Scientist: This site on nucleoside 2-deoxyribosyltransferase mixes exposed hydrophobic side chains with acidic and basic ones. How does an 83-residue minibinder cover the oily parts while accommodating the charges?

The target is: MKIFISHKFRGADKADLRIKLGEISFILEKNGHQTILYFRDKENWQTRNFPPGKVIKEAFKEIRKCDAVLALIDHRETSEGMLLEIGYAKALDKKIILLISKNLPSPTLEAIADKVLKFSNLKDFDKKLKNYGN

The starting design is: GEVDLSKEEVKLVIFKAIEIARLAYKTGKSNDPEVQKKLKELLEVIEKADSSNKKIIAELLEERKDFFENSKDLFEEMIKYAQ

Predicted starting complex, target first:
């Protein structure tokens, strides 16, 4: 599948985010998927501070080209961008995959997701990804 | 206590190690010239890190080396430089 990776950006530790997203994208790629990751692909892992309207419109353009959105839920705080991306993808009948930290229940997102992968570490994510056939 | 600035340097090294591993996976070989160029640059950074940072770098690389199976040799070399 071609998978758009959605994640919290504003308020996230960027050094941690780069490591986590690098690992998630590698796991998906070694399991035969293509990954679309705005922070890597459009910003070259730099904090560019582009206007939010430009960022979300470009994300929507990329989501239209994808088969699925994988949303990383690893913060208690909500992300406007993630909610817009998930909602847009759901309206387009794209597959919604939640990769969610096991300590962060999100009942509304879990209810609309096609797959929910609760994880404690990325080795756990790799195993669960194989079990779901993605 | 210790200043978190050294934590940022460690995280940068780990991020660059992951990107090198990803490149080696995409090219199918760890001896690819671009992979080896990036590895050489990163090894110099690791070698110049202070002993506290080297210890943390080695621990984080050990945690990841088996996960990046096609790049285990690259991780082992990076760990050697963090000793």

Colleague: We can compare each step with the working design, the best so far. The structures are computed, as is every verdict on whether binding rises, falls or holds.

Scientist: Take R64A. R64, on the binder's third helix, forms a salt bridge with target E23.

Colleague: That comes out far behind in the prediction. Alanine makes no steady contact. Binder D66 picks up a salt bridge to target K123 and F67 leaves target D126, but the lost pairing with E23 is the likely cost.

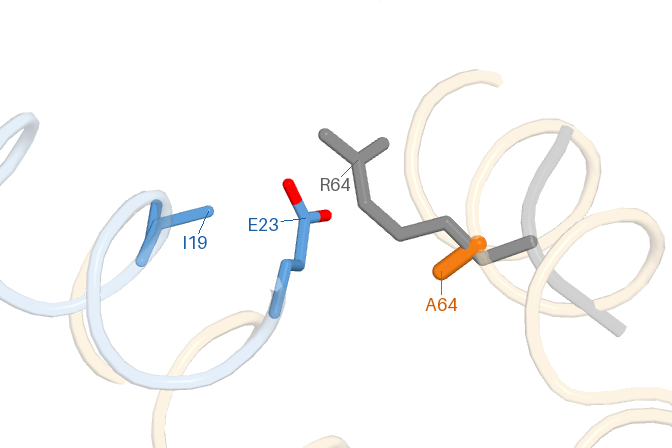
R64A near target I19 and E23, with the old side chain gray, the new one orange and target residues blue. Each close-up shows one of several predicted models, with close polar atoms joined by dashes; the text follows the consensus of the predictions, so the two can differ.

Scientist: What about Y25G? This first-helix tyrosine rests against target F26 and K30.

Colleague: The prediction is about level, so the tyrosine stays. Glycine loses both contacts, suggesting that this ring contributes little.

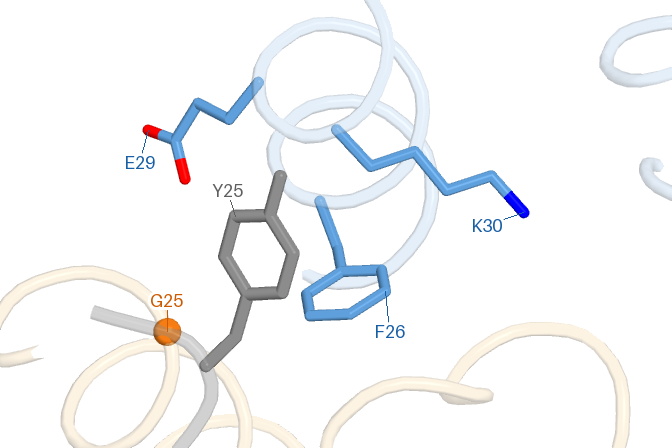
Y25G beside target F26, E29 and K30.

Scientist: Suppose Y25F comes with F15W, where the first-helix phenylalanine lies against target R18 and W45?

Colleague: They come out roughly even and are not kept. W15 holds the same partners, while F25 touches target F26, K30 and now E29. Both positions remain aromatic, which may explain the tolerance.

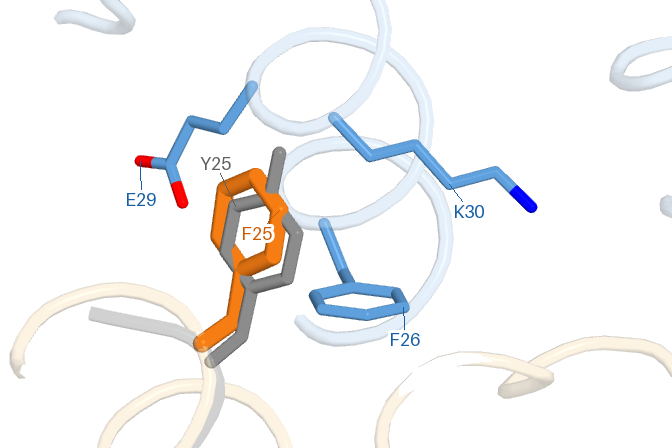
Y25F with target F26, E29 and K30.

Scientist: And E19S with R64M? Binder E19 only grazes target W45, while R64 pairs with target E23.

Colleague: This pair falls far behind, with no reliable binding arrangement predicted. Methionine has length but no charge, so the missing salt bridge is a suspect, though the two effects cannot be separated.

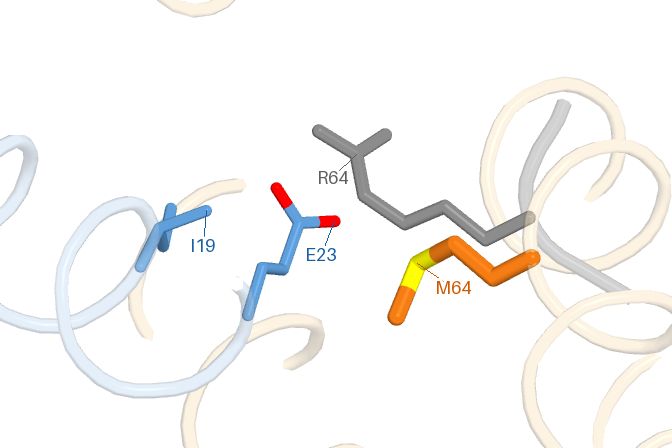
R64M near target I19 and E23.

Scientist: Consider R22K with R64N, again replacing E23's partner. First-helix R22 bridges to target E29 and touches target F26 and R40, despite sharing R40's charge.

Colleague: The prediction puts it far behind and cannot place the binder with confidence. Lysine keeps a positive charge at 22, whereas asparagine removes one at 64. That loss might suffice, so R22K itself remains unjudged.

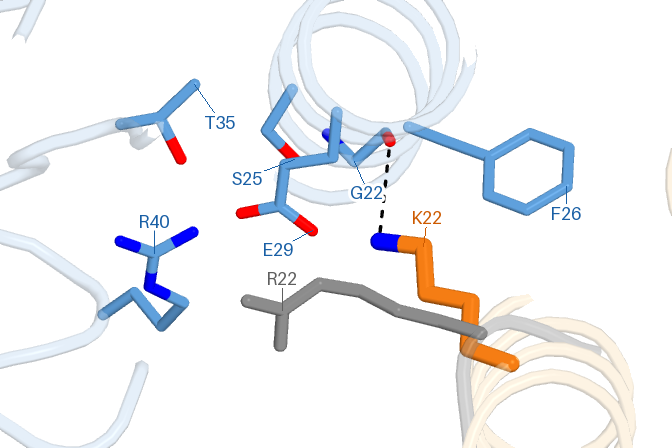
R22K among target G22, S25, F26, E29, T35 and R40.

Scientist: How about K11R with F15R? First-helix K11 forms salt bridges with target D13 and D16 and touches A15 and I19. F15 covers target R18 and W45.

Colleague: Together they come out far behind, and the modelled placement is uncertain. Arginine at 15 would bring positive charge toward target R18, a plausible penalty, but either substitution could contribute.

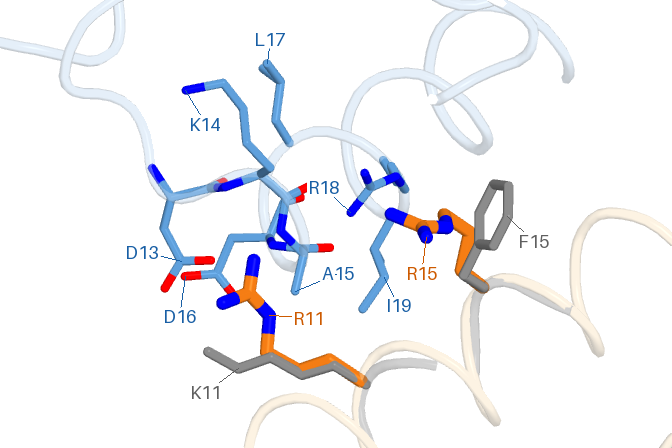
K11R and F15R, laid onto the earlier design's pose, beside target D13, K14, A15, D16, L17, R18 and I19.

Scientist: What of E19A with F67R? Binder E19 brushes target W45, and third-helix F67 sits against target I27, K123 and D126.

Colleague: They finish about level in the prediction and are set aside. A19 has no steady contact. R67 bridges to target E23 and makes a backbone hydrogen bond with K30, so polar contacts may offset the lost packing.

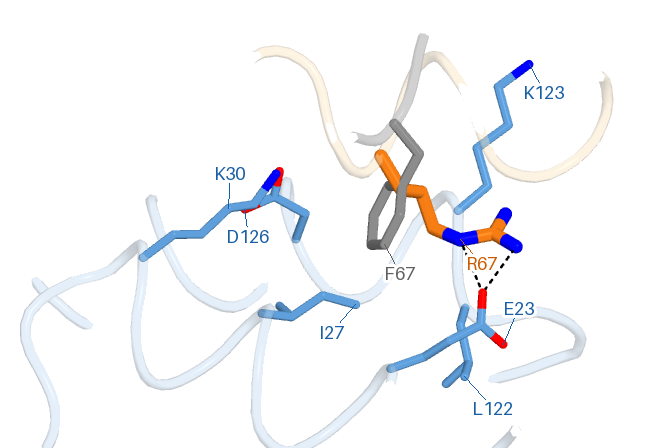
F67R with target E23, I27, K30, L122, K123 and D126.

Scientist: Take E8D. This first-helix glutamate sits near target D13, negative against negative.

Colleague: The prediction hardly moves, so E8 stays. The shorter aspartate makes no steady contact, suggesting that easing this repulsion matters little by itself.

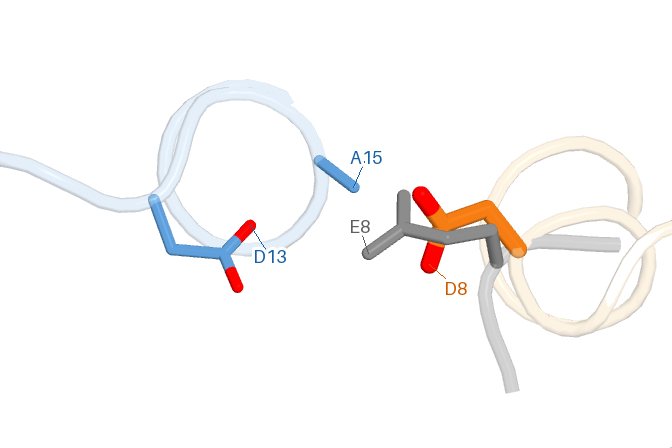
E8D near target D13 and A15.

Scientist: And F15P, replacing the ring against target R18 and W45?

Colleague: It comes out behind in the prediction. Proline still touches both, and binder L12 joins in, but K11 loses its salt bridge to target D13 and its contact with A15. Proline cannot donate a backbone hydrogen bond, so it may distort this helix.

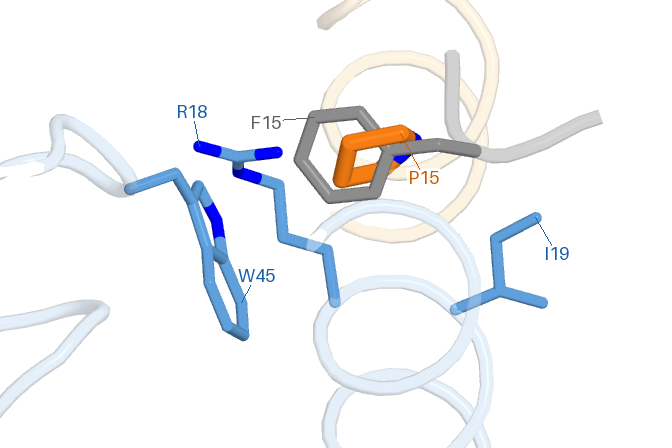
F15P beside target R18, I19 and W45.

Scientist: What about P33K, on the second helix, where proline has no steady target contact?

Colleague: The two designs are predicted to be about even, and proline stays. Lysine finds no partner either, as expected away from the interface.

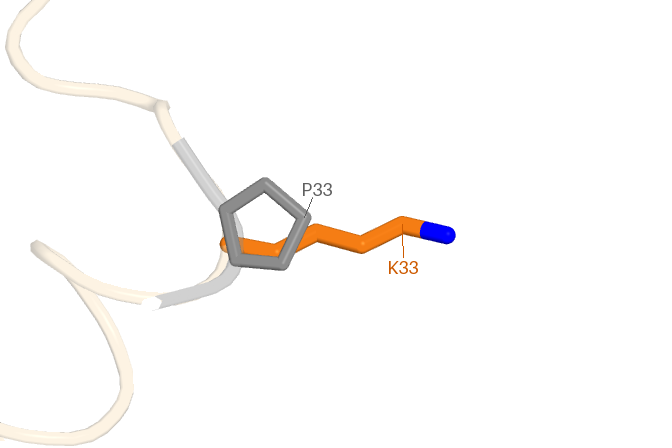
P33K, with no target residue close enough to draw.

Scientist: Suppose R64E replaces the arginine paired with target E23?

Colleague: The prediction places it behind. Glutamate faces E23 with the same charge, probably turning attraction into repulsion, and binder F67 shifts from target D126 to E23. The contacts don't explain why alanine fares worse still.

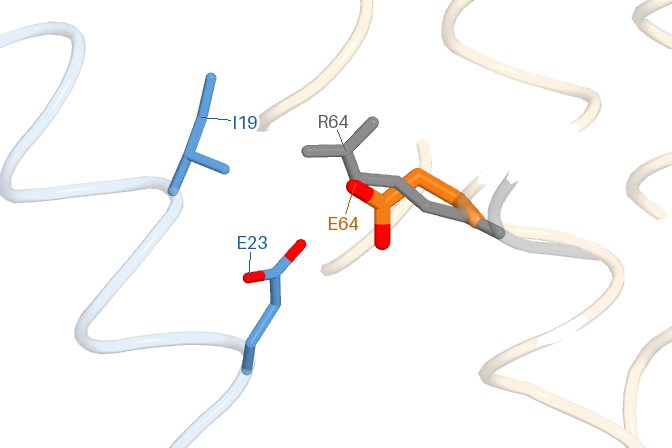
R64E near target I19 and E23.

Scientist: How about E8Q with K38Q? E8 lies near target D13, and second-helix K38 has no steady target contact.

Colleague: This pair comes out ahead in the prediction and joins the working design. Neither glutamine contacts the target steadily. Binder E19 gains a hydrogen bond to target W45, while K11 loses packing against D16 but keeps that salt bridge. Removing the negative charge near D13 may help, but E8D also ends that encounter without a gain, and neither substitution can be credited alone.

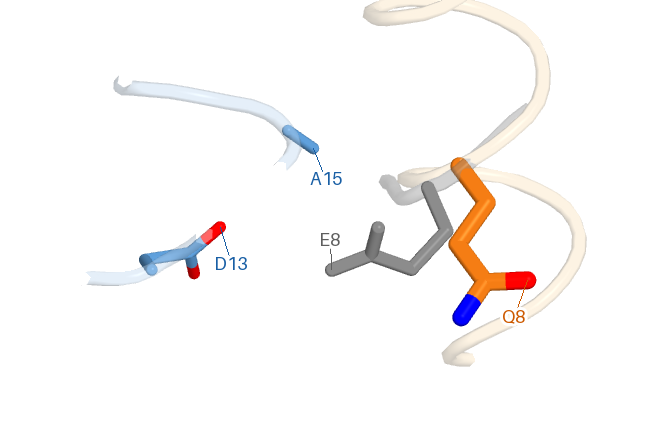
E8Q near target D13 and A15.

Scientist: On that background, what does R64D do? The arginine both touches target E23 and bridges to it.

Colleague: It lands behind in the prediction. Aspartate finds a salt bridge with target K123 but sits near the like-charged E23, and binder F67 loses a backbone hydrogen bond with target K30. The new pairing apparently cannot replace the old.

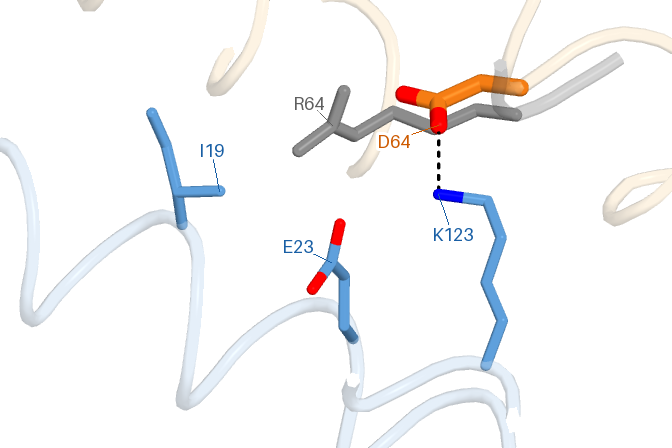
R64D with target I19, E23 and K123.

Scientist: Consider F15N with N70Y. F15 lies against target R18 and W45, while N70, in a binder loop, has no steady contact.

Colleague: They come out far behind, with no dependable predicted placement. Small, polar asparagine would cover W45 poorly, although the tyrosine may share responsibility.

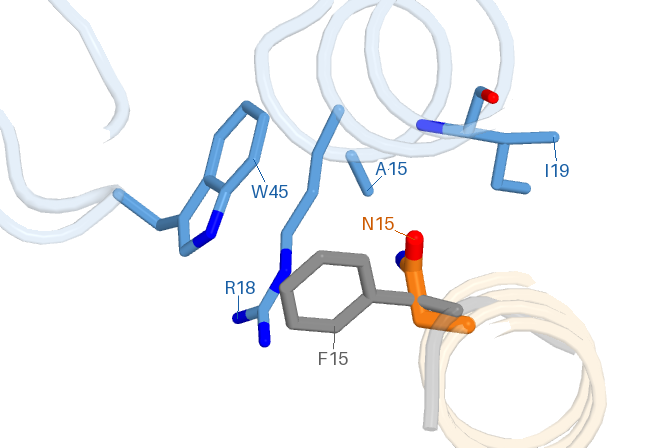
F15N beside target A15, R18, I19 and W45.

Scientist: And K11R alone? The lysine bridges to target D13 and D16 and touches A15 and I19.

Colleague: Arginine comes out behind in the prediction. It keeps all those contacts, so they don't explain the drop. Its broader tip may simply fit less well.

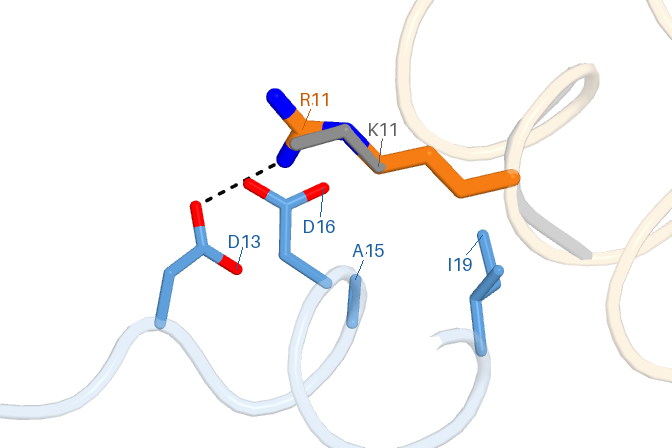
K11R with target D13, A15, D16 and I19.

Scientist: What about K16N? This first-helix lysine has no steady target contact.

Colleague: The prediction puts it ahead, and it enters the working design. Asparagine has no steady partner either, but other contacts shift. Binder K11 regains packing on target D16, F15 reaches target I19, and D66 makes a backbone hydrogen bond with target K30. Binder I18 leaves target I19 and G22, and E19 loses its hydrogen bond to W45. The benefit seems indirect, perhaps a small reseating of the helix.

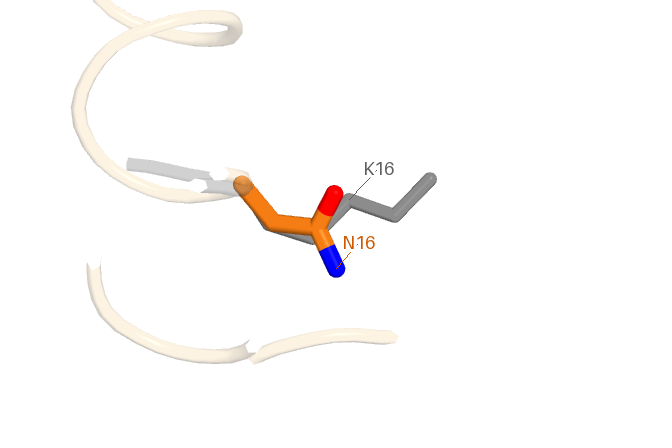
K16N, with no target residue close enough to draw.

Scientist: Which design is best overall?

Colleague: The one carrying E8Q, K16N and K38Q, which comes out far ahead of the start and has a confidently predicted interface.

Its sequence is: GEVDLSKQEVKLVIFNAIEIARLAYKTGKSNDPEVQKQLKELLEVIEKADSSNKKIIAELLEERKDFFENSKDLFEEMIKYAQ

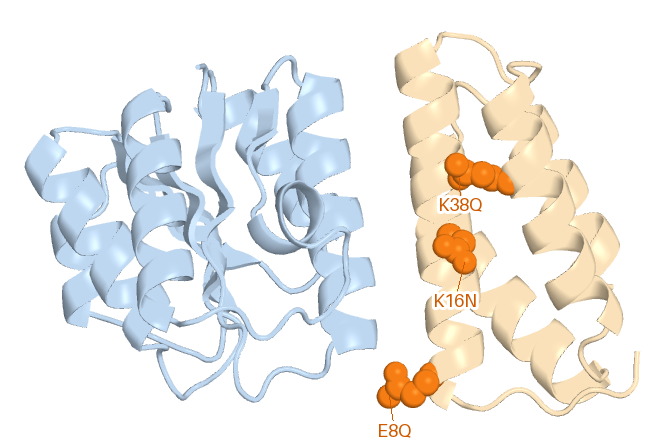
The final complex, with the target pale blue, the binder pale orange and side chains differing from the start as orange spheres.

Scientist: So what does this target want from a binder?

Colleague: The predictions favor positive side chains facing its acids: arginine at 64 for target E23, and lysine rather than arginine at 11 for target D13 and D16. They favor an aromatic ring at 15 against target R18, I19 and W45. Binder I14 on target I19 and R22 on target F26 and E29 also sit in the modelled interface, though neither is tested alone. Positions 25 and 67 appear more forgiving, and the neutral amides at 8, 16 and 38 are favored without direct contacts. The predictions argue against neutral or acidic residues at 64, proline at 15 and, less certainly, polar or charged replacements for that ring.